# Shaping a minibinder against a cyanobacterial methyltransferase domain

The target was a methyltransferase domain-containing protein from Cyanobacteriota.

Target sequence: MKEMELLKNLYSQDLETRKNWYSHVAEAYNKFRHRYPQEIINGAIEFTQLSSKANILELGCGPGNATLAFAKLGFSMICLEPSLAACNLARKNCEMYPQVEIHQKTFEEWELETGKFDAVLAATSYHWIDPEFGNLKINQALKNEGSLILLWNMTPQPEYEVYQSFREIYQKYAPLLDRYEDMQTQKEIVQSLGQKAIDSGKFKNLVSEQVVCKVNYYMDDFLLLLSTYTPYLKLDIETRNSLFTELRENIANNYGGNIQITYISAFQVAKKAEI

Starting minibinder: SKSFLERVLDASDFSEEDKEKFKILVNEFNERLEAKGFSPVDVPPSQAPKFQKLSKRLLKKLKRDLKREGLTMKMLSDAYKAYEAKEAEKEKKR

Predicted complex (target, then binder):
Amino acid sequence: MKEMELLKNLYSQDLETRKNWYSHVAEAYNKFRHRYPQEIINGAIEFTQLSSKANILELGCGPGNATLAFAKLGFSMICLEPSLAACNLARKNCEMYPQVEIHQKTFEEWELETGKFDAVLAATSYHWIDPEFGNLKINQALKNEGSLILLWNMTPQPEYEVYQSFREIYQKYAPLLDRYEDMQTQKEIVQSLGQKAIDSGKFKNLVSEQVVCKVNYYMDDFLLLLSTYTPYLKLDIETRNSLFTELRENIANNYGGNIQITYISAFQVAKKAEI
Amino acid sequence: SKSFLERVLDASDFSEEDKEKFKILVNEFNERLEAKGFSPVDVPPSQAPKFQKLSKRLLKKLKRDLKREGLTMKMLSDAYKAYEAKEAEKEKKR
């Protein structure tokens, strides 16, 4: 997968070289991307039995949403994130916690430290990991009684009726972005993602819990949230402006300028298996 | 303005013909992913299995197409690393 990482880096660096957009996207990301509910954080920790001085490796920390939640509880953390902008935001968000180290690198680039960690944390990032190499590397990084902790925030979805009012707009400007994931589908996908860790043979004893989250967005905040997703960043600027203008007008005219979105938030905890 | 890939290639010792071949073939890889609705760096968890299968297939194609032109992924990787080293040196002088 070294070759695929090169192609990903070339792709992401092209996105990140647009100075004004880059800074704006990183700030919108930090402000509007959903946080993990406290009950998800607390539940994950309950099943890991981590001491207050536990060592955690975080894979793909982004702007540090999960990092901050765990750091507040006293854990020492090494956090891997390939995006420089995300690393800078994570460092700022976690500056009060000297036990948190943010490293700009991919998990694949990170040099394995065998048996060092009480837990490995992946917050909406495990799906990027090579299932053969990645699960083995996680297993080897964990102490004998160590845990894999997966957190998920699934894609936010409006109510179905609202989504249906968006469909013609999406079909006109960006039909490949016209997607709807109903709640039952999200629940099943989370179950499947956790089961893949078990099926690897590298982990055992999966505990999985989910909650339904609802968030209200003013129309402009919703559009800013959408702008943090790469498929929207890659749209031609005139197309994206037209899409956003019509979405904004739809929300303003038909829903009073506010919409509710929902998503599944989850934790999944599994123990290191002997291999 | 130039893409990041173009800046990496411009800093390389490649011929202009080889730079153009790399641009065409790498852009085709990205375009084929995007034609299926994927971004390599921001795939929702629900789409990851489909992305992984497709990206593996497209990577094999890219490697074959590069080989036909006398080029390799290693050549591109080396150019990228050299570019990063030059940029890191510039940051130290600031």
């Amino acid at each position: 997968m070294k070759e695929m990482e090169l192609l990903k880096n070339l792709y992401s660096q092209d996105l990140e070289t647009r100075k004004n957009w880059y800074s704006h996207v990183a700030e919108a990301y930090n402000k509007f991307r959903h946080r993990y509910p406290q009950e998800i954080i607390n539940g994950a920790i309950e099943f890991t039995q981590l001491s207050s001085k536990a060592n955690i490796l975080e894979l793909g920390c982004g702007p540090g949403n999960a990092t901050l939640a765990f750091a507040k509880l006293g854990f020492s953390m090494i956090c891997l994130e390939p995006s420089l902008a995300a690393c800078n935001l994570a460092r700022k968000n976690c500056e009060m916690y000297p036990q948190v180290e943010i490293h700009q690198k991919t998990f694949e680039e990170w040099e394995l430290e065998t048996g060092k960690f009480d837990a490995v944390l992946a917050a909406t990032s495990y799906h990027w990991i090579d299932p053969e190499f990645g699960n083995l590397k996680i297993n080897q990084a964990l102490k004998n009684e160590g845990s894999l902790i997966l957190l998920w925030n699934m894609t936010p979805q409006p109510e179905y009726e609202v989504y249906q009012s968006f469909r013609e707009i999406y079909q006109k400007y960006a039909p490949l972005l016209d997607r709807y994931e109903d709640m039952q589908t999200q629940k099943e996908i989370v179950q499947s993602l956790g089961q893949k860790a078990i099926d690897s043979g590298k982990f055992k004893n999966l505990v999985s819990e989910q909650v339904v989250c609802k968030v209200n967005y003013y129309m402009d905040d919703f559009l800013l949230l959408l702008s943090t997703y790469t498929p929207y960043l890659k749209l031609d600027i005139e197309t994206r402006n037209s899409l956003f203008t019509e979405l904004r007008e739809n929300i303003a005219n038909n829903y009073g300028g506010n919409i509710q979105i929902t998503y599944i938030s989850a934790f999944q905890v599994a123990k290191k298996a002997e291999i | 303005s130039k893409s990041f890939l173009e800046r990496v290639l411009d800093a390389s010792d490649f011929s202009e013909e080889d730079k153009e071949k790399f641009k065409i073939l790498v852009n085709e890889f990205n375009e084929r992913l995007e034609a299926k609705g994927f971004s390599p760096v921001d795939v929702p968890p629900s789409q990851a299995p489909k992305f992984q299968k497709l990206s593996k297939r497209l990577l094999k194609k890219l490697k074959r197409d590069l080989k036909r032109e006398g080029l390799t992924m290693k050549m591109l990787s080396d150019a990228y690393k050299a570019y990063e080293a030059k940029e890191a040196e510039k940051e130290k002088k600031r």

Every structure and binding outcome here was predicted by a computer model, not measured.

## The binder's central loop and surrounding helices

The first candidate carried V41Y/S55L. In the starting design, our initial reference, the binder's loop residue V41 sat among target Y11, S12 and T230, while S55 in helix 3 touched target M4. The pair was predicted to bind more weakly. L55 kept its partner, but Y41 left target Y11 and T230 and reached toward S83. The ring may have been too large for the valine's niche, although L55 could have contributed.

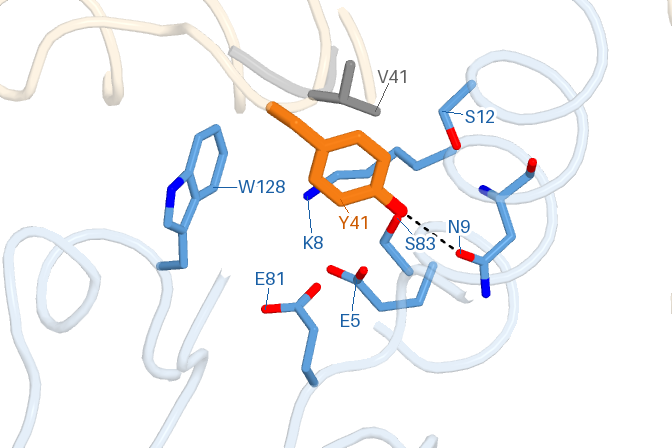
V41Y near target K8, S12 and S83, with the old side chain gray, the new one orange and target residues blue. Only one of the repeated predictions is pictured each time, with dashes for its possible hydrogen bonds; the text follows the consensus of the predictions, so the two can differ.

Next came R7K/F51Y. Binder R7, in helix 1, rested against target T17, and F51, in helix 3, against target W128. Predicted binding was about the same, so the reference stayed. K7 found no lasting partner, while Y51 still met the tryptophan. That suggested the T17 contact was dispensable and either aromatic ring could serve at position 51.

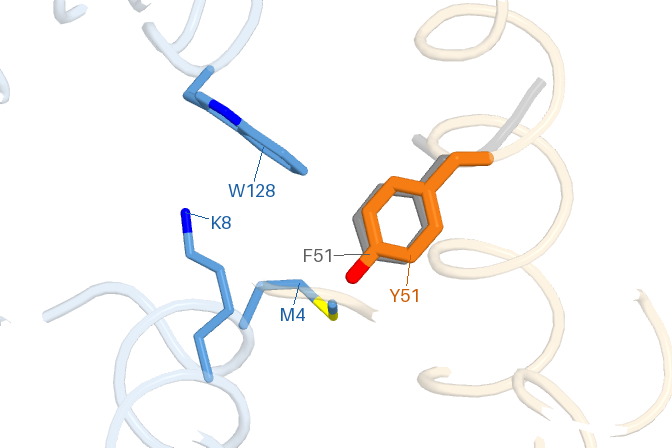
F51Y beside target M4, K8 and W128.

S46L/Y80H changed a helix 3 serine that hydrogen-bonded to target E181 and a helix 4 tyrosine that lay across target L6 and L10. This candidate was predicted to bind far more weakly. It could not be placed reliably on the target, so there were no new contacts to interpret. Removing a hydrogen-bonding hydroxyl, or offering leucines a smaller, more polar ring, might each have been costly.

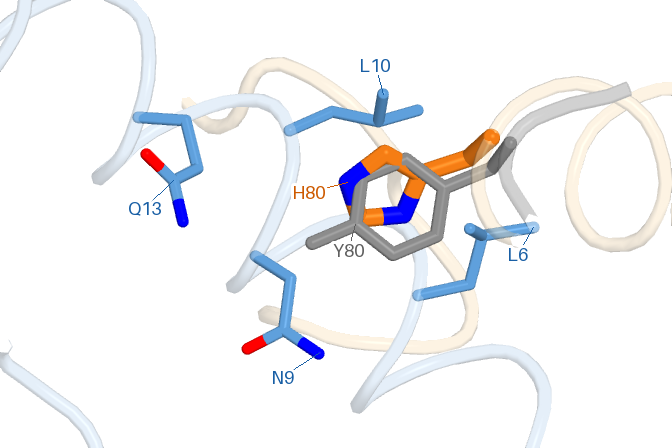
Y80H, laid onto the reference's pose, near target L6, N9, L10 and Q13.

In F4L/Y80A, that tyrosine changed along with F4 of helix 1, which touched target L10, Q13 and D14 and made a backbone hydrogen bond to D14. The prediction was for weaker binding. L4 kept target L10 and Q13 but lost D14, and A80 only grazed target L6. Two smaller side chains probably left this target helix less well covered.

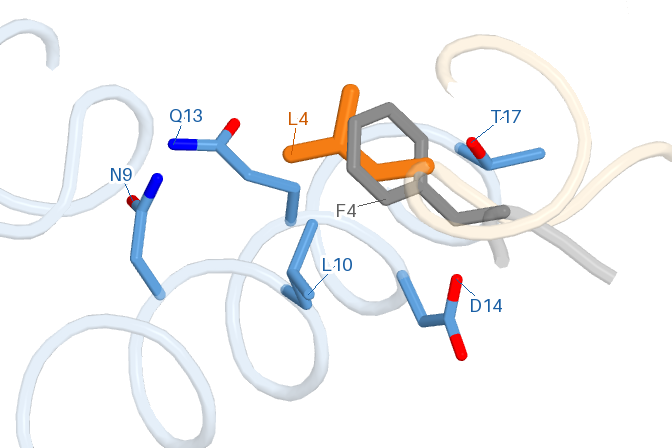
F4L alongside target L10, Q13 and D14.

## Around target Y11

E34K/V41I combined a mutation of the loop valine with one in helix 2, where binder E34 hydrogen-bonded to target Y11 and formed a salt bridge with target K234. Much weaker binding was predicted. K34 scarcely reached target L176 and K234, while I41 touched target K8, Y11 and S12 but lost T230. A positive charge facing a lysine was one plausible cause, and the altered loop packing was another.

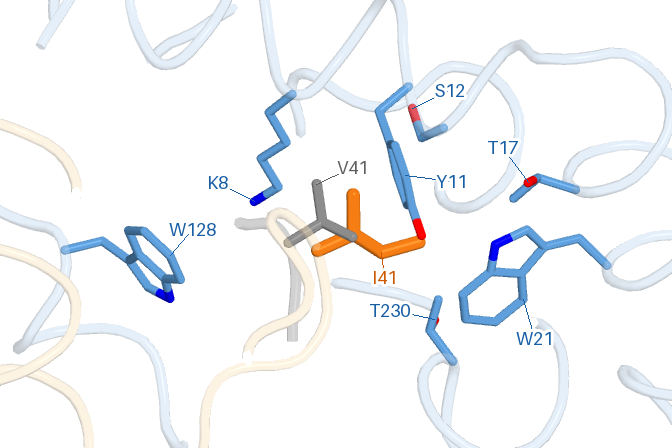
V41I among target K8, Y11, S12 and T230.

The following candidate was F29M/S39G. Binder F29, in helix 2, leaned on target M4 and L7, and S39, in the loop, on target T230 and P231. It was predicted to bind more weakly than the reference. M29 retained both partners, whereas G39 lost its own and merely brushed target Y11. Glycine may have loosened the loop as well as removing contacts, though its effect was not isolated.

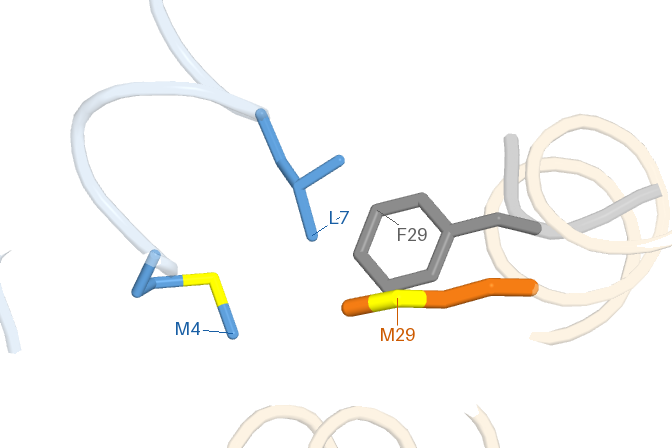
F29M facing target M4 and L7.

N30Y/E34F changed two residues a turn apart in helix 2. Binder N30 touched target Y11, and E34 had its polar links to target Y11 and K234. This design was predicted to bind more tightly and became the reference, carrying both mutations forward. Y30 lay against target L7 and Y11 and hydrogen-bonded to the backbone of L7, while F34 contacted target Y11 and K234. Binder A48 and Q52 also picked up target W128. The added aromatic surface seemed to outweigh the lost salt bridge, but neither mutation could claim the gain alone.

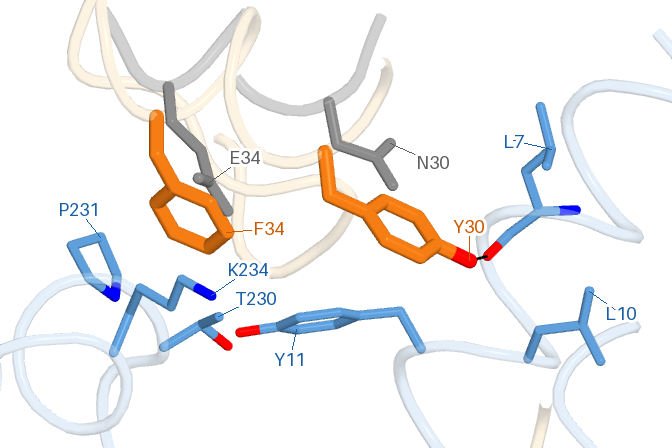
N30Y and E34F with target L7, L10, Y11 and K234.

On that background came F4I/P40G. Binder F4 now touched target L10 and Q13, still with its backbone bond to D14, and the loop's P40 rested on target Y11. The candidate was predicted to bind far more weakly. I4 preserved the phenylalanine's contacts, but G40 lost Y11 and only skimmed target K8 and W128. Trading a rigid proline for flexible glycine looked like the larger problem, although a cost from losing the F4 ring remained possible.

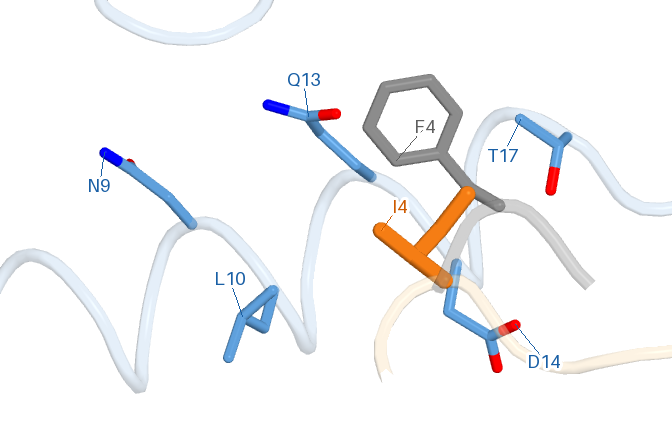
F4I next to target L10, Q13 and D14.

## The target's first helix and the H127 patch

F38L/Y80F altered a loop phenylalanine that hardly reached target R179, and the helix 4 tyrosine, which in this reference touched target L6 and hydrogen-bonded to target Q104. Predicted binding was essentially unchanged, and neither mutation was kept. L38 had no stable contact, while F80 spread over target L6, N9 and L10. Apparently the ring at position 80 could do without its hydroxyl.

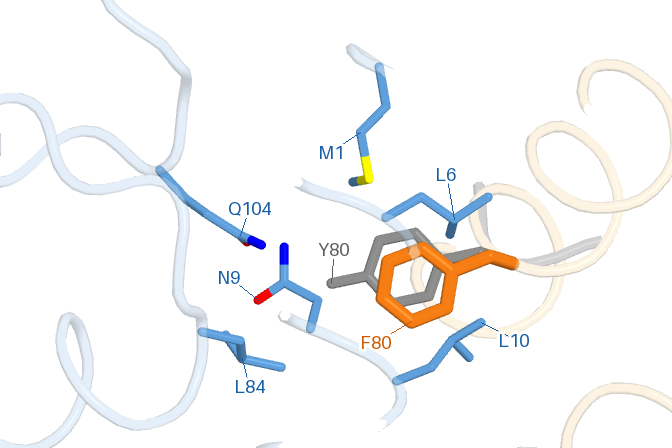
Y80F near target L6, N9, L10 and Q104.

With F29Y/P45L, the residues replaced were binder F29, against target M4 and L7, and P45, which began helix 3 among target T124, H127, W152 and M154. The model had this pair binding more weakly. Y29 lost M4, while L45 gave up T124 but reached target I189 and L193, so new hydrophobic contacts were no guarantee of improvement. Perhaps the hydroxyl suited its nonpolar surroundings poorly, or the proline had helped set the start of the helix.

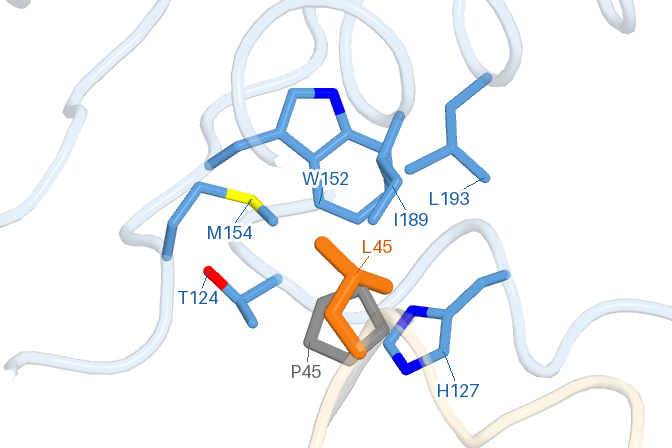
P45L among target H127, W152, M154, I189 and L193.

S3E/Q52M involved binder S3, near the chain's start and only glancing off target D14, and Q52, in helix 3 against target W128. The candidate was predicted to bind about as tightly as the reference, which was retained. E3 stayed marginal, and M52 met the same tryptophan. With so little changed at either site, there was probably little to gain.

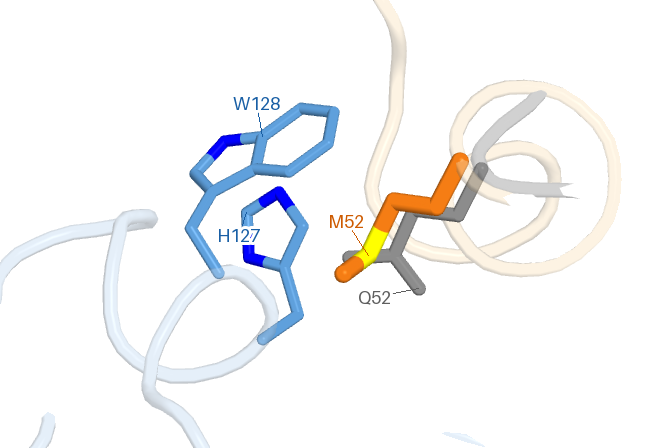
Q52M beside target H127 and W128.

## Along the loop and its neighbouring helices

P40L/V41L changed adjacent loop residues: P40, on target Y11, and V41, now among target K8, Y11 and T230. Binding was predicted to be weaker. L40 touched target K8 and Y11, and L41 shifted toward target S12 and L15, away from T230. Tyrosine and isoleucine at position 41 had also lost T230. Valine thus seemed the best size to bridge Y11 and T230, though each replacement had come with a second mutation.

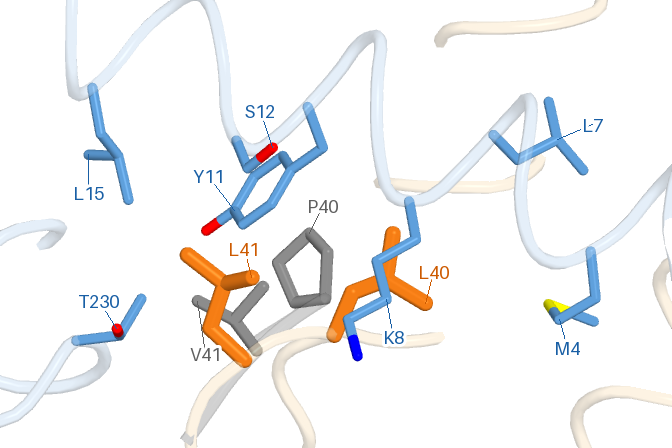
P40L and V41L with target K8, Y11, S12, L15 and T230.

F4K/F38E put charges in place of two binder phenylalanines, F4 on target L10 and Q13, and F38 at the fringe of target R179. Far weaker binding was predicted. K4 held only L10 and lost the backbone bond to target D14. E38 formed no steady salt bridge with R179, and binder G37 lost its backbone bond to that arginine. Lysine was probably a poor substitute for a ring lying on leucine, and a nearby opposite charge did not ensure pairing.

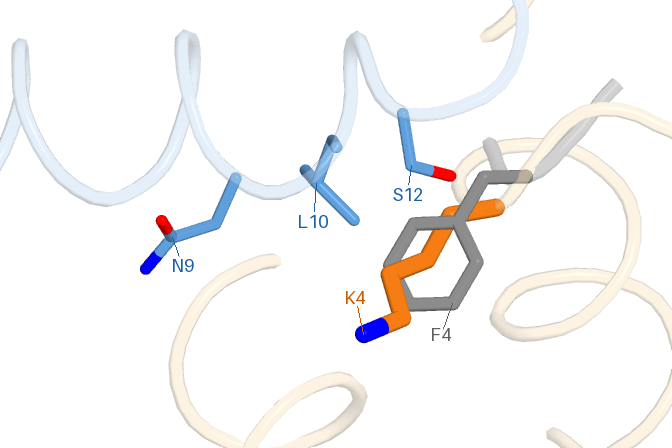
F4K, with the old binder laid onto the new pose, near target N9, L10 and S12.

Then came F34N/A48I. Binder F34 lay against target Y11 and K234, and A48, in helix 3, against target H127 and W128. Tighter binding was predicted, and this became the reference, with N34 and I48 joining Y30. I48 kept H127 and extended to target W152 and L193, while N34 made only faint contacts. Binder K36 also gained a backbone hydrogen bond to target R179. Isoleucine plausibly filled hydrophobic space beyond alanine's reach, although the two mutations were not separated. The ring at position 34 evidently was not essential.

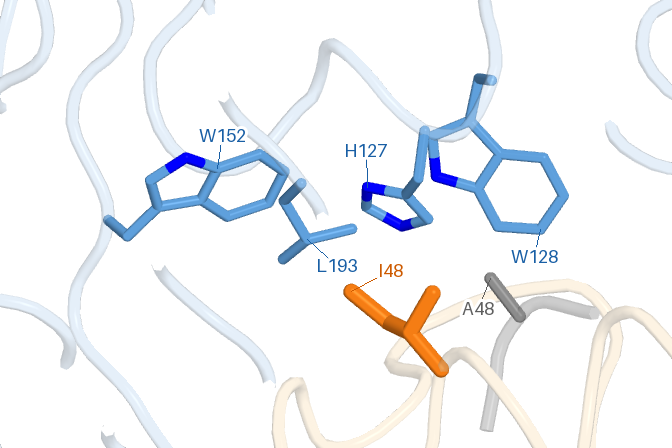
A48I among target H127, W128, W152 and L193.

Y30I/K63Y replaced the binder tyrosine that spanned target L7 and Y11, together with a helix 3 lysine salt-bridged to target E3. The result was predicted to bind much more weakly. I30 kept Y11 but lost both the packing and the hydrogen bond with L7. Y63 hydrogen-bonded to E3 but offered no positive charge, and binder L59, L62 and L76 each lost contact along the same target helix. Together the mutations appeared to loosen the hold on that whole helix.

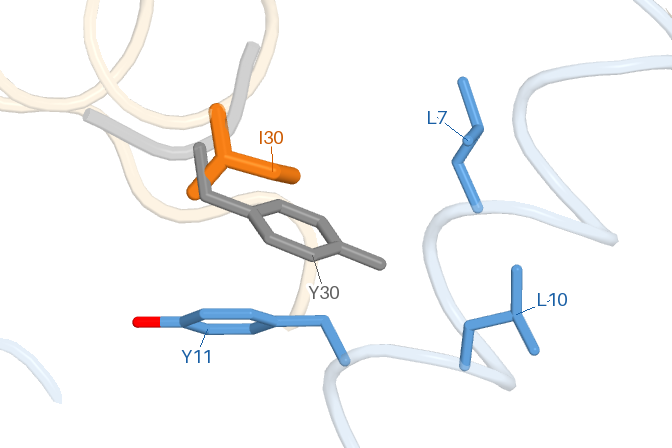
Y30I facing target L7, L10 and Y11.

In Y30L/S39P, the same tyrosine on target L7 and Y11 changed along with the loop serine that touched target T230. The model predicted far weaker binding. It gave no trustworthy arrangement of the complex, so contacts could not explain the result. Leucine lacked the tyrosine's hydroxyl and proline might have bent the loop unfavorably, but both explanations were conjecture.

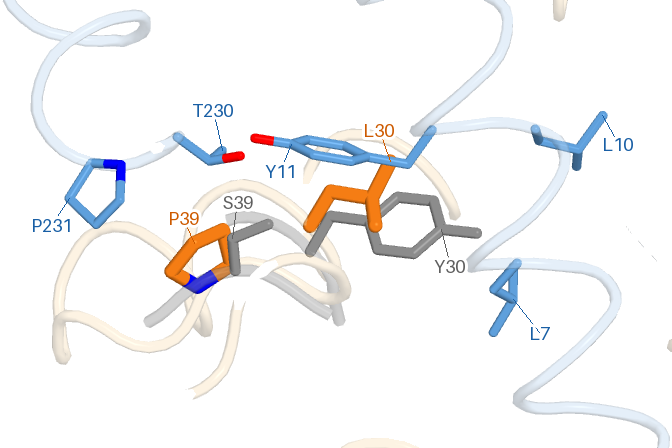
Y30L and S39P with target L7, Y11, T230 and P231.

## The interface as a whole

The best design was the F34N/A48I candidate. It differed from the start by N30Y/E34N/A48I and was predicted to bind far more tightly, with a confidently modelled interface.

Its sequence: SKSFLERVLDASDFSEEDKEKFKILVNEFYERLNAKGFSPVDVPPSQIPKFQKLSKRLLKKLKRDLKREGLTMKMLSDAYKAYEAKEAEKEKKR

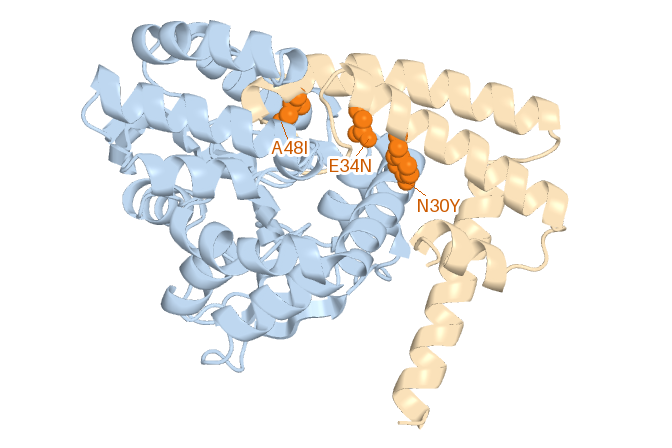
The whole final complex, with the target pale blue, the binder pale orange and the side chains that differ from the start as orange spheres.

So what did this target want? Along its first helix, the predictions favored broad nonpolar cover: binder F4 on target L10 and Q13, F29 on M4 and L7, and a tyrosine or phenylalanine at position 80 over L6 and L10. They also favored tyrosine at binder position 30, where it could both pack and hydrogen-bond, and the best design kept a positive K63 opposite target E3.

In the binder's loop, they favored the original compact residues, with S39 on target T230, P40 on target Y11 and V41 bridging the two. Binder D42, never varied, paired with target R33. In helix 3, the favored combination was proline at 45, a hydrogen-bonding serine at 46, a branched hydrophobic residue at 48 reaching target W152 and L193, and an aromatic ring at 51 against target W128.

Because mutations always came in pairs, the warnings were provisional. The predictions went against candidates with glycine at binder position 39 or 40, anything larger than valine at 41, lysine at 34, a nonaromatic residue at 4, or an aliphatic replacement for Y30.